Q: The target is NrdI, the class Ib ribonucleoside-diphosphate reductase assembly flavoprotein from Bacillota: MIKRRDENMLVVFYSETGNVATFVEKTGLETFEVVTGDETIDQPFVVVTPTTGDGEAPYELTLFLDEHKDYIRGVAASGDLAWGDSYGAAARVIAEEYDVPVIHVFELEGTDEDVTTFVDAVKAL

The starting nanobody, numbered sequentially along its chain, is: EVQLLESGGGLVQPGGSLRLSCAASGRTDSIRVMGWFRQAPGKGREFVATIYWKAGFSYYGDSVKGRFTISRDNSKNTAYLQMNSLRAEDTAVYYCAADLRLLSGGRPPGEWDYWGQGTQVTVSS

In silico complex, binder last:
């Protein structure tokens, strides 16, 4: 099988403040936004999440993920290094709950290097 | 199918400490989140703290942040609430709650499926 350069994996995301939305747009991959949690898809994906206040994963996203367990291939999270132990915690929660790897954690909207690292990690799945 | 039993309540002076326990029994392998709520006389149930059972991350209500700590011991199927620097305003019945869904901390009490019977904490000089 020949992987398409930037379209062989769907990026599912939830965005609170726009940071995650900005990041996933930079990747050039196909994206799907979770808004309510009752959306449905029928293909494999990686998930990108914000980290809420105390490191909590967004509830709407976890509703969605519970209905799509067999499709989740990995998780990345946006965070803020000022949060210390809460930095990237949402990714670790999701990784533990769904038995998938944390593929990247980045600050706020992410740098160009974060985008490159994320896309490379997705291709290696 | 999940039963919860709180213990550790009592009478304590302001500035004192108490540790509450919540032992889970029944179908404990399906618990995804545990938490504590409290109810003062004439008021509704107020969110106190939650912990993601598998990952161990915890979240707190604003009124107790920095003073209370939730923890768990998976081998005993027990959650704990360490309450320090207690104030008269902390007087309440404390309820343990659990859910088989991955609820976000602070979701309304009506969304939680399993509850203990409560333990009284009284902070009085």
């Amino acid at each position: 099988m020949i992987k398409r350069r930037d379209e062989n994996m769907l990026v599912v995301f939830y965005s609170e403040t726009g940071n995650v939305a900005t990041f996933v747009e930079k990747t050039g991959l196909e994206t799907f936004e979770v808004v309510t949690g009752d959306e449905t898809i029928d293909q494999p994906f990686v998930v990108v999440t914000p980290t809420t206040g105390d490191g909590e994963a967004p509830y709407e996203l976890t509703l969605f993920l519970d209905e799509h367990k067999d499709y989740i291939r990995g998780v990345a999270a946006s965070g803020d290094l000022a949060w210390g132990d809460s930095y990237g915690a949402a990714a670790r929660v999701i990784a533990e709950e769904y038995d998938v790897p944390v593929i990247h954690v980045f600050e706020l909207e992410g740098t160009d290097e974060d985008v490159t690292t994320f896309v490379d990690a997705v291709k290696a799945l | 199918e999940v039963q919860l039993l709180e213990s550790g309540g009592g009478l304590v002076q302001p500035g004192g400490s108490l540790r509450l326990s919540c032992a889970a029994s029944g179908r404990t392998d399906s618990i995804r989140v545990m938490g504590w709520f409290r109810q003062a006389p004439g008021k509704g149930r107020e969110f106190v703290a939650t912990i993601y059972w598998k990952a161990g991350f915890s979240y707190y209500g604003d009124s107790v942040k920095g003073r209370f700590t939730i923890s768990r011991d998976n081998s005993k199927n027990t959650a704990y609430l360490q309450m320090n620097s207690l104030r008269a305003e902390d007087t309440a019945v404390y309820y343990c709650a659990a859910d088989l869904r991955l609820l976000s901390g602070g979701r309304p009490p009506g969304e939680w499926d399993y509850w203990g019977q409560g333990t009284q904490v009284t902070v009085s000089s």

A: All structures and binding outcomes here are computed predictions, not laboratory measurements.

Q: The binder's CDR2 residue Tyr52 rests on target Val93, while its Tyr59 lies against target Asp54, Gly55 and Glu56, hydrogen-bonding to the Gly55 backbone. What do Tyr52Gln and Tyr59Phe do?

A: They are predicted to destabilize the complex, leaving no reliable pose. Losing the ring at 52 or the hydroxyl at 59 could be responsible.

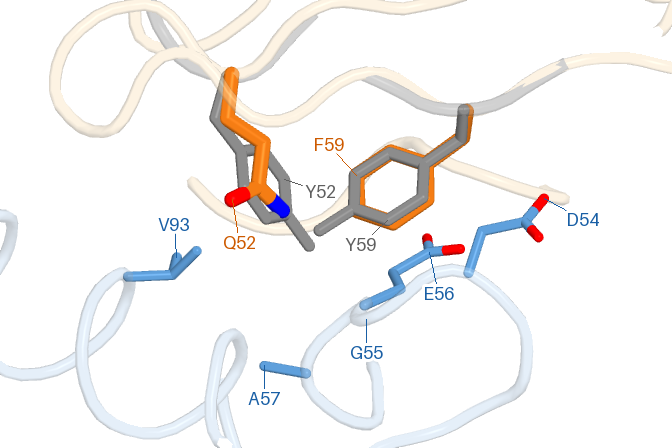
Tyr52Gln and Tyr59Phe overlaid on the starting pose near target Asp54, Glu56 and Val93, with old side chains gray, new ones orange and target residues blue. Dashes in these pictures mark polar contacts in a single prediction; the text goes by what most predictions agree on, which may be fewer bonds.

Q: Next come Phe57Ile and Glu111Asp. Binder Phe57 packs against target Ala89, Arg92 and Val93; Glu111 only grazes the target's Tyr59.

A: This variant is predicted to stabilize the complex and becomes the template. Ile57 keeps Arg92 and Val93, Asp111 has no lasting contact, and binder Lys54 loses a hydrogen bond to the target's Glu96 backbone. A compact hydrophobic residue may suit this helix, but the contacts do not explain the gain.

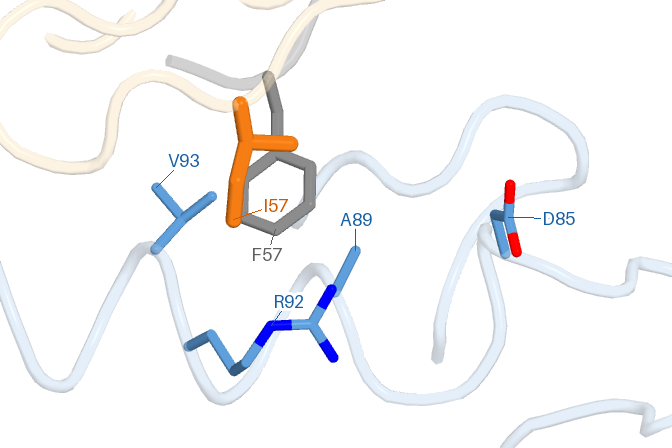
Phe57Ile beside target Ala89, Arg92 and Val93.

Q: What about Tyr59Asn with Arg101Pro? The binder's Tyr59 now leans on target Asp54 and Glu56, and its Arg101 brushes the target's Tyr59.

A: The prediction is a strongly destabilized complex with no dependable pose. Asparagine probably covers less of the target loop, and proline may distort CDR3.

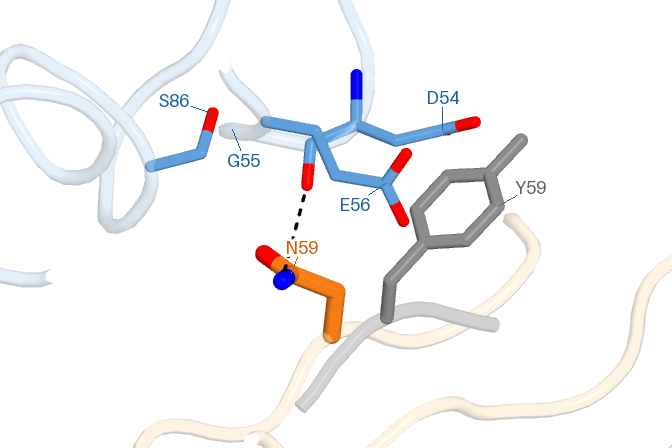
Tyr59Asn near target Asp54, Gly55 and Glu56.

Q: In CDR1, Arg32 forms salt bridges with target Asp66 and Glu97 and hydrogen-bonds to Tyr98. How does Arg32Thr fare alongside Tyr52Arg, at the Val93 contact?

A: The pair is predicted to destabilize the complex greatly, and its placement is uncertain. Threonine cannot form salt bridges, and arginine likely makes a poor partner for hydrophobic Val93.

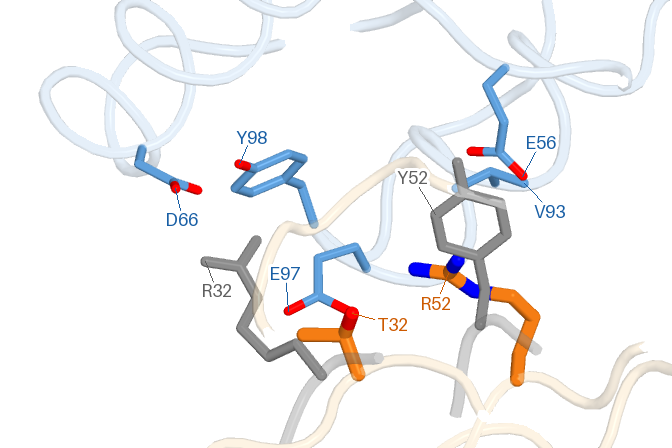
Arg32Thr and Tyr52Arg with target Asp66, Val93, Glu97 and Tyr98.

Q: And Tyr52Arg with Ile31Thr, where the binder's isoleucine has no persistent target contact?

A: Marked destabilization is predicted, again without a settled pose. Suspicion falls on Tyr52Arg, though Ile31 might help shape CDR1.

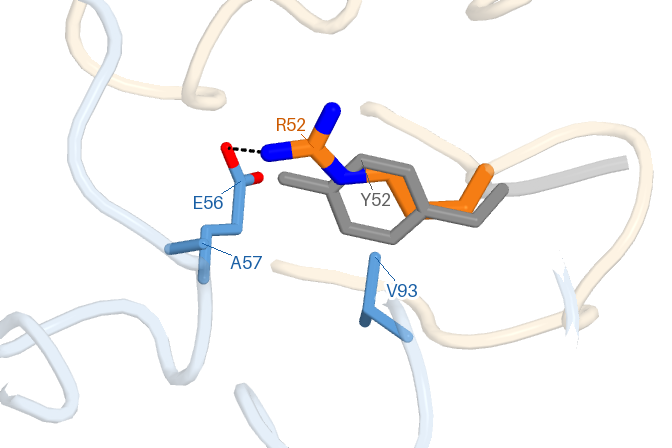
Tyr52Arg near target Glu56, Ala57 and Val93.

Q: CDR3's Leu102 packs against target Thr62, Val93 and Glu97, and its backbone hydrogen-bonds to Thr62. What if Leu102Ile accompanies Arg32Glu, at the salt-bridging position?

A: Together they are predicted to destabilize the complex severely, and no clear pose emerges. Glutamate would face repulsion from Asp66 and Glu97, while isoleucine's earlier branch may fit poorly.

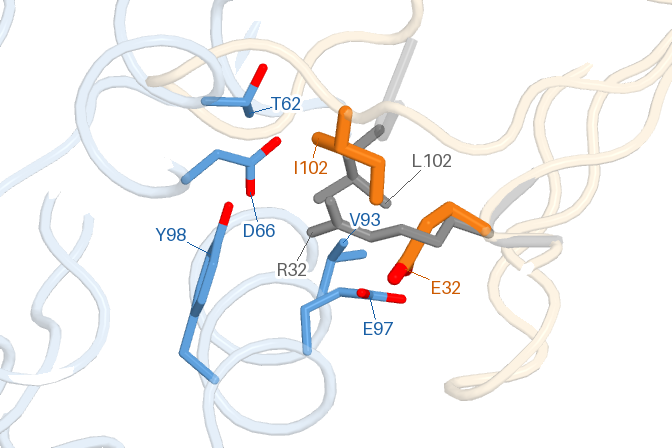
Arg32Glu and Leu102Ile overlaid on the template's pose near target Thr62, Asp66 and Glu97.

Q: How do Tyr59His and Leu102Lys affect the binder's contacts with the Asp54 loop and the Thr62 patch?

A: The complex is predicted to be much less stable, its arrangement unresolved. Histidine lacks tyrosine's reach, and lysine may introduce charge where nonpolar packing is needed.

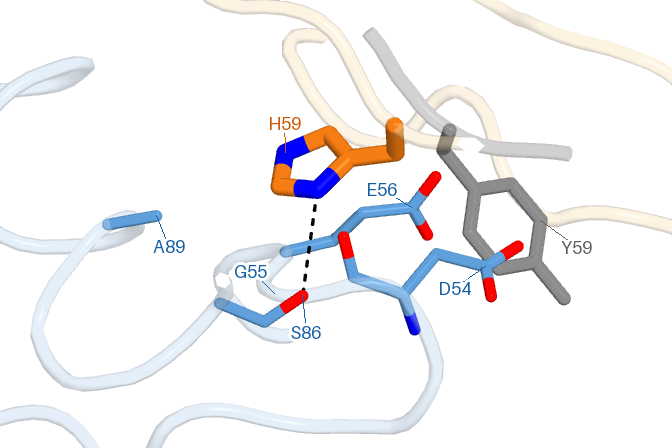
Tyr59His beside target Asp54, Gly55 and Glu56.

Q: Binder Gly105 hydrogen-bonds through its backbone to target Glu56, which binder Tyr59 also touches. What follows from Tyr59Arg and Gly105Asn?

A: A large predicted destabilization, with no trustworthy pose. Positive charge beside this acidic loop seems insufficient, and asparagine may crowd position 105.

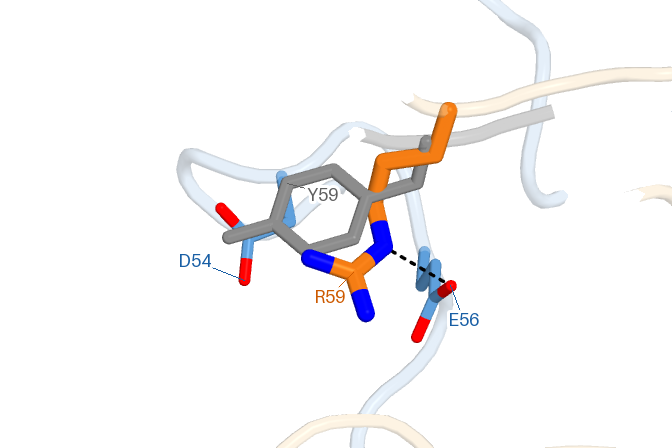
Tyr59Arg with target Asp54 and Glu56.

Q: Binder Tyr52 and Leu102 both touch target Val93. What happens with Tyr52Phe and Leu102Phe?

A: These replacements are predicted to destabilize the complex, and the pose is in doubt. Both remain hydrophobic, so the missing hydroxyl at 52 or extra bulk at 102 may matter.

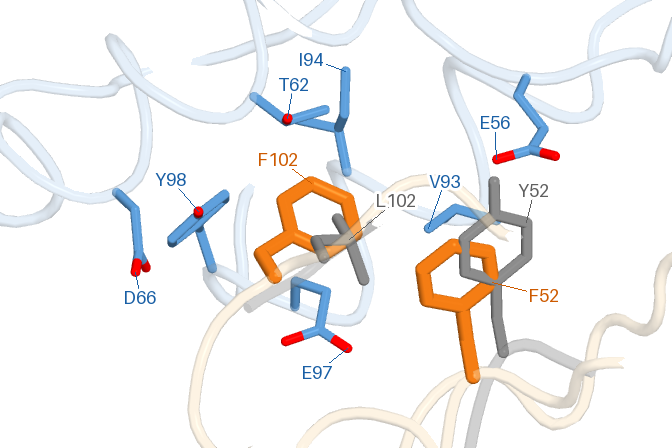
Tyr52Phe and Leu102Phe near target Glu56, Thr62, Val93 and Glu97.

Q: Consider Tyr59Met, facing the target's Asp54 loop, with Leu102Ile, facing its Thr62.

A: This variant is predicted to destabilize the complex substantially and cannot be placed reliably. Nonpolar character alone may not replace the shapes of tyrosine and leucine.

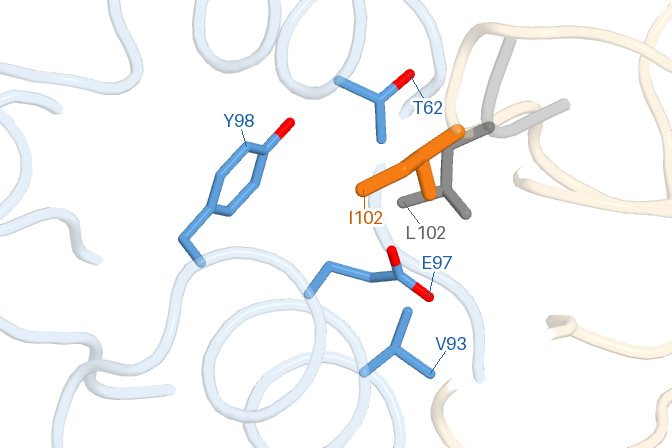
Leu102Ile among target Thr62, Val93, Glu97 and Tyr98.

Q: Binder Ser104 sits against target Glu56, next to Gly105's backbone hydrogen bond. What about Ser104Arg and Gly105Leu?

A: Predicted stability drops sharply, and no convincing pose remains. Such large side chains plausibly keep this CDR3 segment from approaching Glu56.

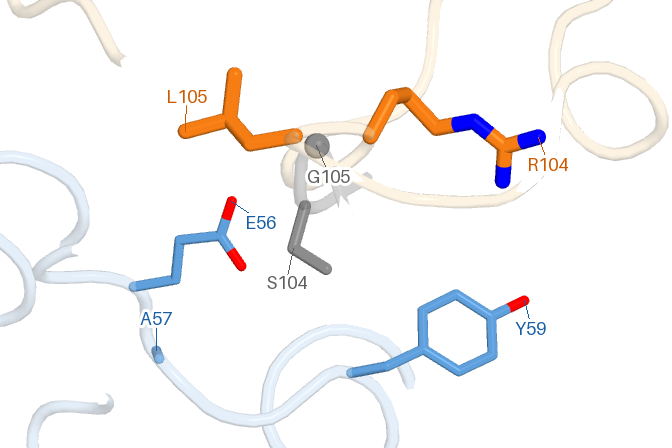
Ser104Arg and Gly105Leu near target Glu56, Ala57 and Tyr59.

Q: The binder's Arg107 packs against the target's Tyr59, which Arg101 only skims. How do Arg101Ser and Arg107His fare?

A: They are predicted to destabilize the complex heavily, leaving its geometry uncertain. Shorter residues may cover that ring poorly, and losing positive charge could hurt against this acidic target.

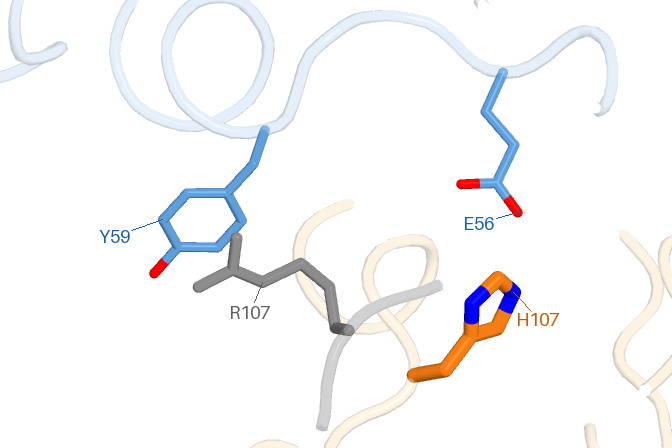
Arg107His beside target Glu56 and Tyr59.

Q: Back in CDR2, Thr50 lightly contacts target Glu56, and Tyr59 rests on the same loop. What do Thr50Asp and Tyr59Ile give?

A: A far less stable complex is predicted, with no firm pose. Aspartate may repel Glu56, and isoleucine lacks tyrosine's flat ring and hydroxyl.

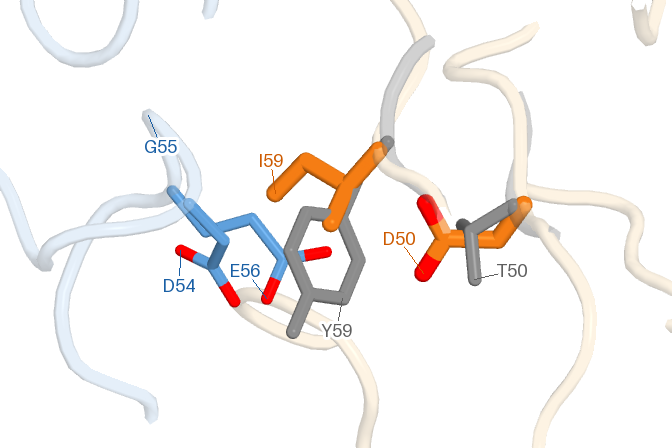
Thr50Asp and Tyr59Ile overlaid on the template's pose near target Asp54, Gly55 and Glu56.

Q: Take Tyr52Asn, at the contact with target Val93, and Arg107Leu, at the contact with target Tyr59.

A: The combination is predicted to destabilize the complex strongly, and the binder's position is unclear. Asparagine may fall short of Val93, while leucine gives up arginine's length and charge.

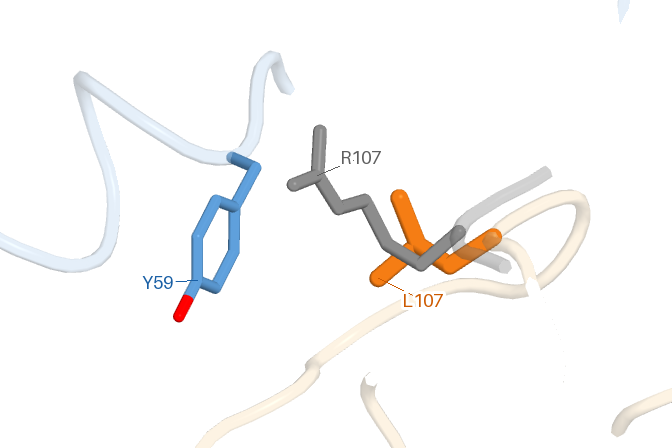
Arg107Leu overlaid on the template's pose beside target Tyr59.

Q: What of Arg32Asn, opposite target Asp66 and Glu97, with Tyr52Lys, opposite Val93?

A: Here the predicted destabilization is large, with no credible pose. The likely costs are the salt bridges at 32 and the aromatic packing at 52.

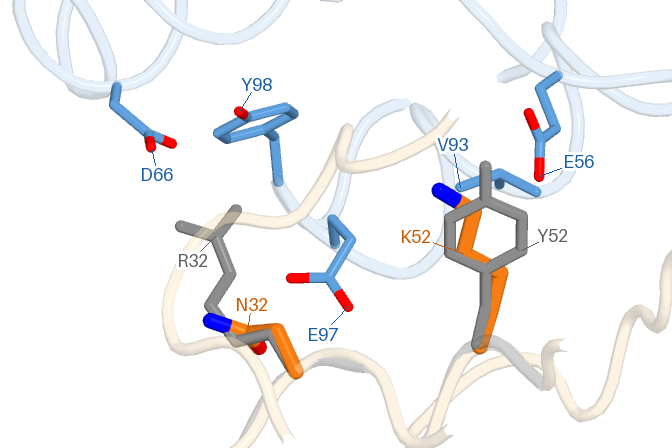
Arg32Asn and Tyr52Lys overlaid on the template's pose near target Asp66, Val93 and Glu97.

Q: And Arg32Lys, facing those same acids, with Gly105Ser, at the backbone hydrogen bond to target Glu56?

A: The pair is predicted to stabilize the complex, so both enter the template. Lys32 packs against Glu97 and keeps that salt bridge, though the links to Asp66 and Tyr98 drop out. Ser105 retains the backbone bond and adds a side-chain hydrogen bond to Glu56. Retained charge and a small added donor may explain the gain, but neither replacement is isolated.

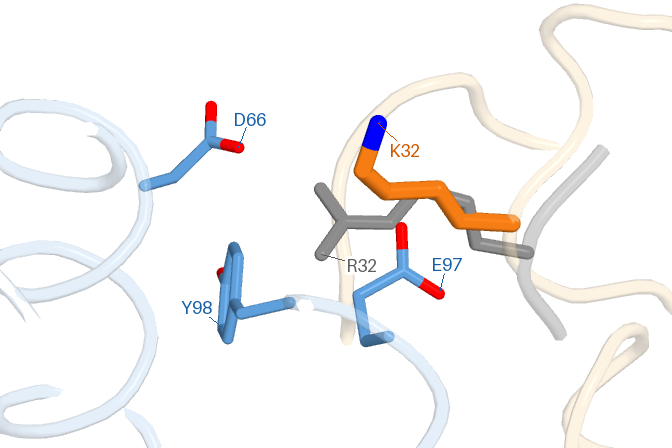
Arg32Lys with target Asp66, Glu97 and Tyr98.

Q: In this template, binder Lys54 lies against target Glu97, and Ser104 against Glu56. What do Lys54Tyr and Ser104Gly do?

A: They are predicted to destabilize the complex greatly, leaving no well-defined pose. Tyrosine removes a positive charge near Glu97, and glycine may loosen CDR3 while giving up packing.

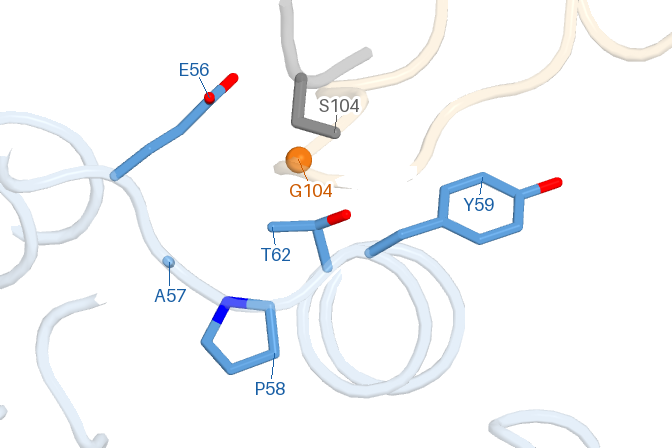
Ser104Gly near target Glu56, Ala57 and Tyr59.

Q: Binder Leu103 rests on the target's Tyr59. How does Leu103Met fare with Ser104Asn, at the Glu56 contact?

A: Stabilization of the complex is predicted, and both are carried forward. Met103 stays on Tyr59, while Asn104 keeps Glu56 and gains a hydrogen bond to the target's Ala57 backbone. The amide's extra reach may help, although methionine could also contribute.

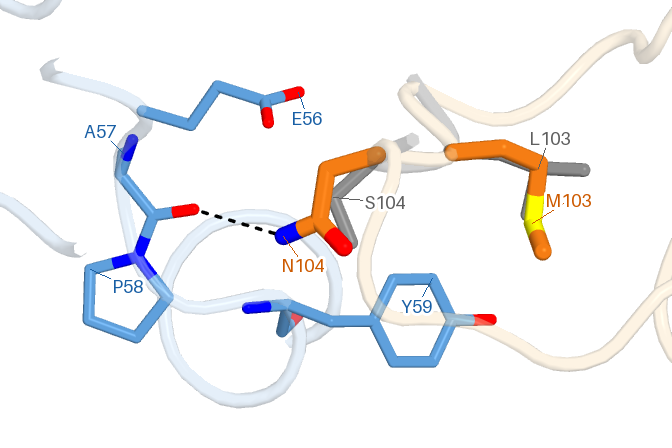
Leu103Met and Ser104Asn near target Glu56, Ala57 and Tyr59.

Q: Which design is best overall?

A: That last variant, carrying Arg32Lys, Phe57Ile, Leu103Met, Ser104Asn, Gly105Ser and Glu111Asp. It is predicted to form a far more stable complex than the starting nanobody, with a confidently modelled interface.

Its sequence is: EVQLLESGGGLVQPGGSLRLSCAASGRTDSIKVMGWFRQAPGKGREFVATIYWKAGISYYGDSVKGRFTISRDNSKNTAYLQMNSLRAEDTAVYYCAADLRLMNSGRPPGDWDYWGQGTQVTVSS

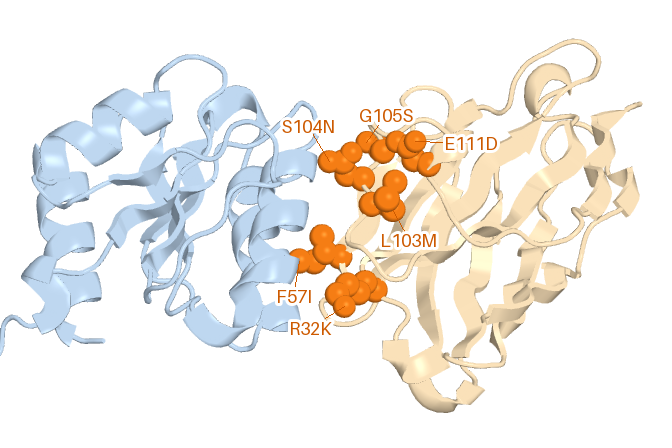
The whole final complex, with the target pale blue, the binder pale orange and side chains that differ from the start as orange spheres.

Q: What does this target want from a binder?

A: The predictions favor positive charges facing its acidic residues. In the final model, binder Lys32 forms salt bridges with Asp66 and Glu97, Lys54 lies against Glu96 and Glu97, and framework Lys65 pairs with Asp54.

They also favor well-fitted hydrophobic packing: binder Tyr52, Ala55 and Ile57 around target Val93, Leu102 against Thr62, Glu97 and Tyr98, and Met103 with Arg107 on the target's Tyr59, to which Arg101 hydrogen-bonds.

The target's loop from Asp54 to Ala57 suits hydrogen-bonding partners. Binder Tyr52 and Ser105 bond to Glu56, while binder Tyr59 and Asn104 reach the backbones of Gly55 and Ala57, respectively.

Since replacements come in pairs, individual blame is uncertain. Still, the predictions argue against removing the positive charge at binder position 32, adding acids near the target's own, or putting large residues at 104 and 105. They favor keeping the binder's Tyr52, Tyr59, Arg101, Leu102 and Arg107, since every variant altering any of them is predicted to destabilize the complex.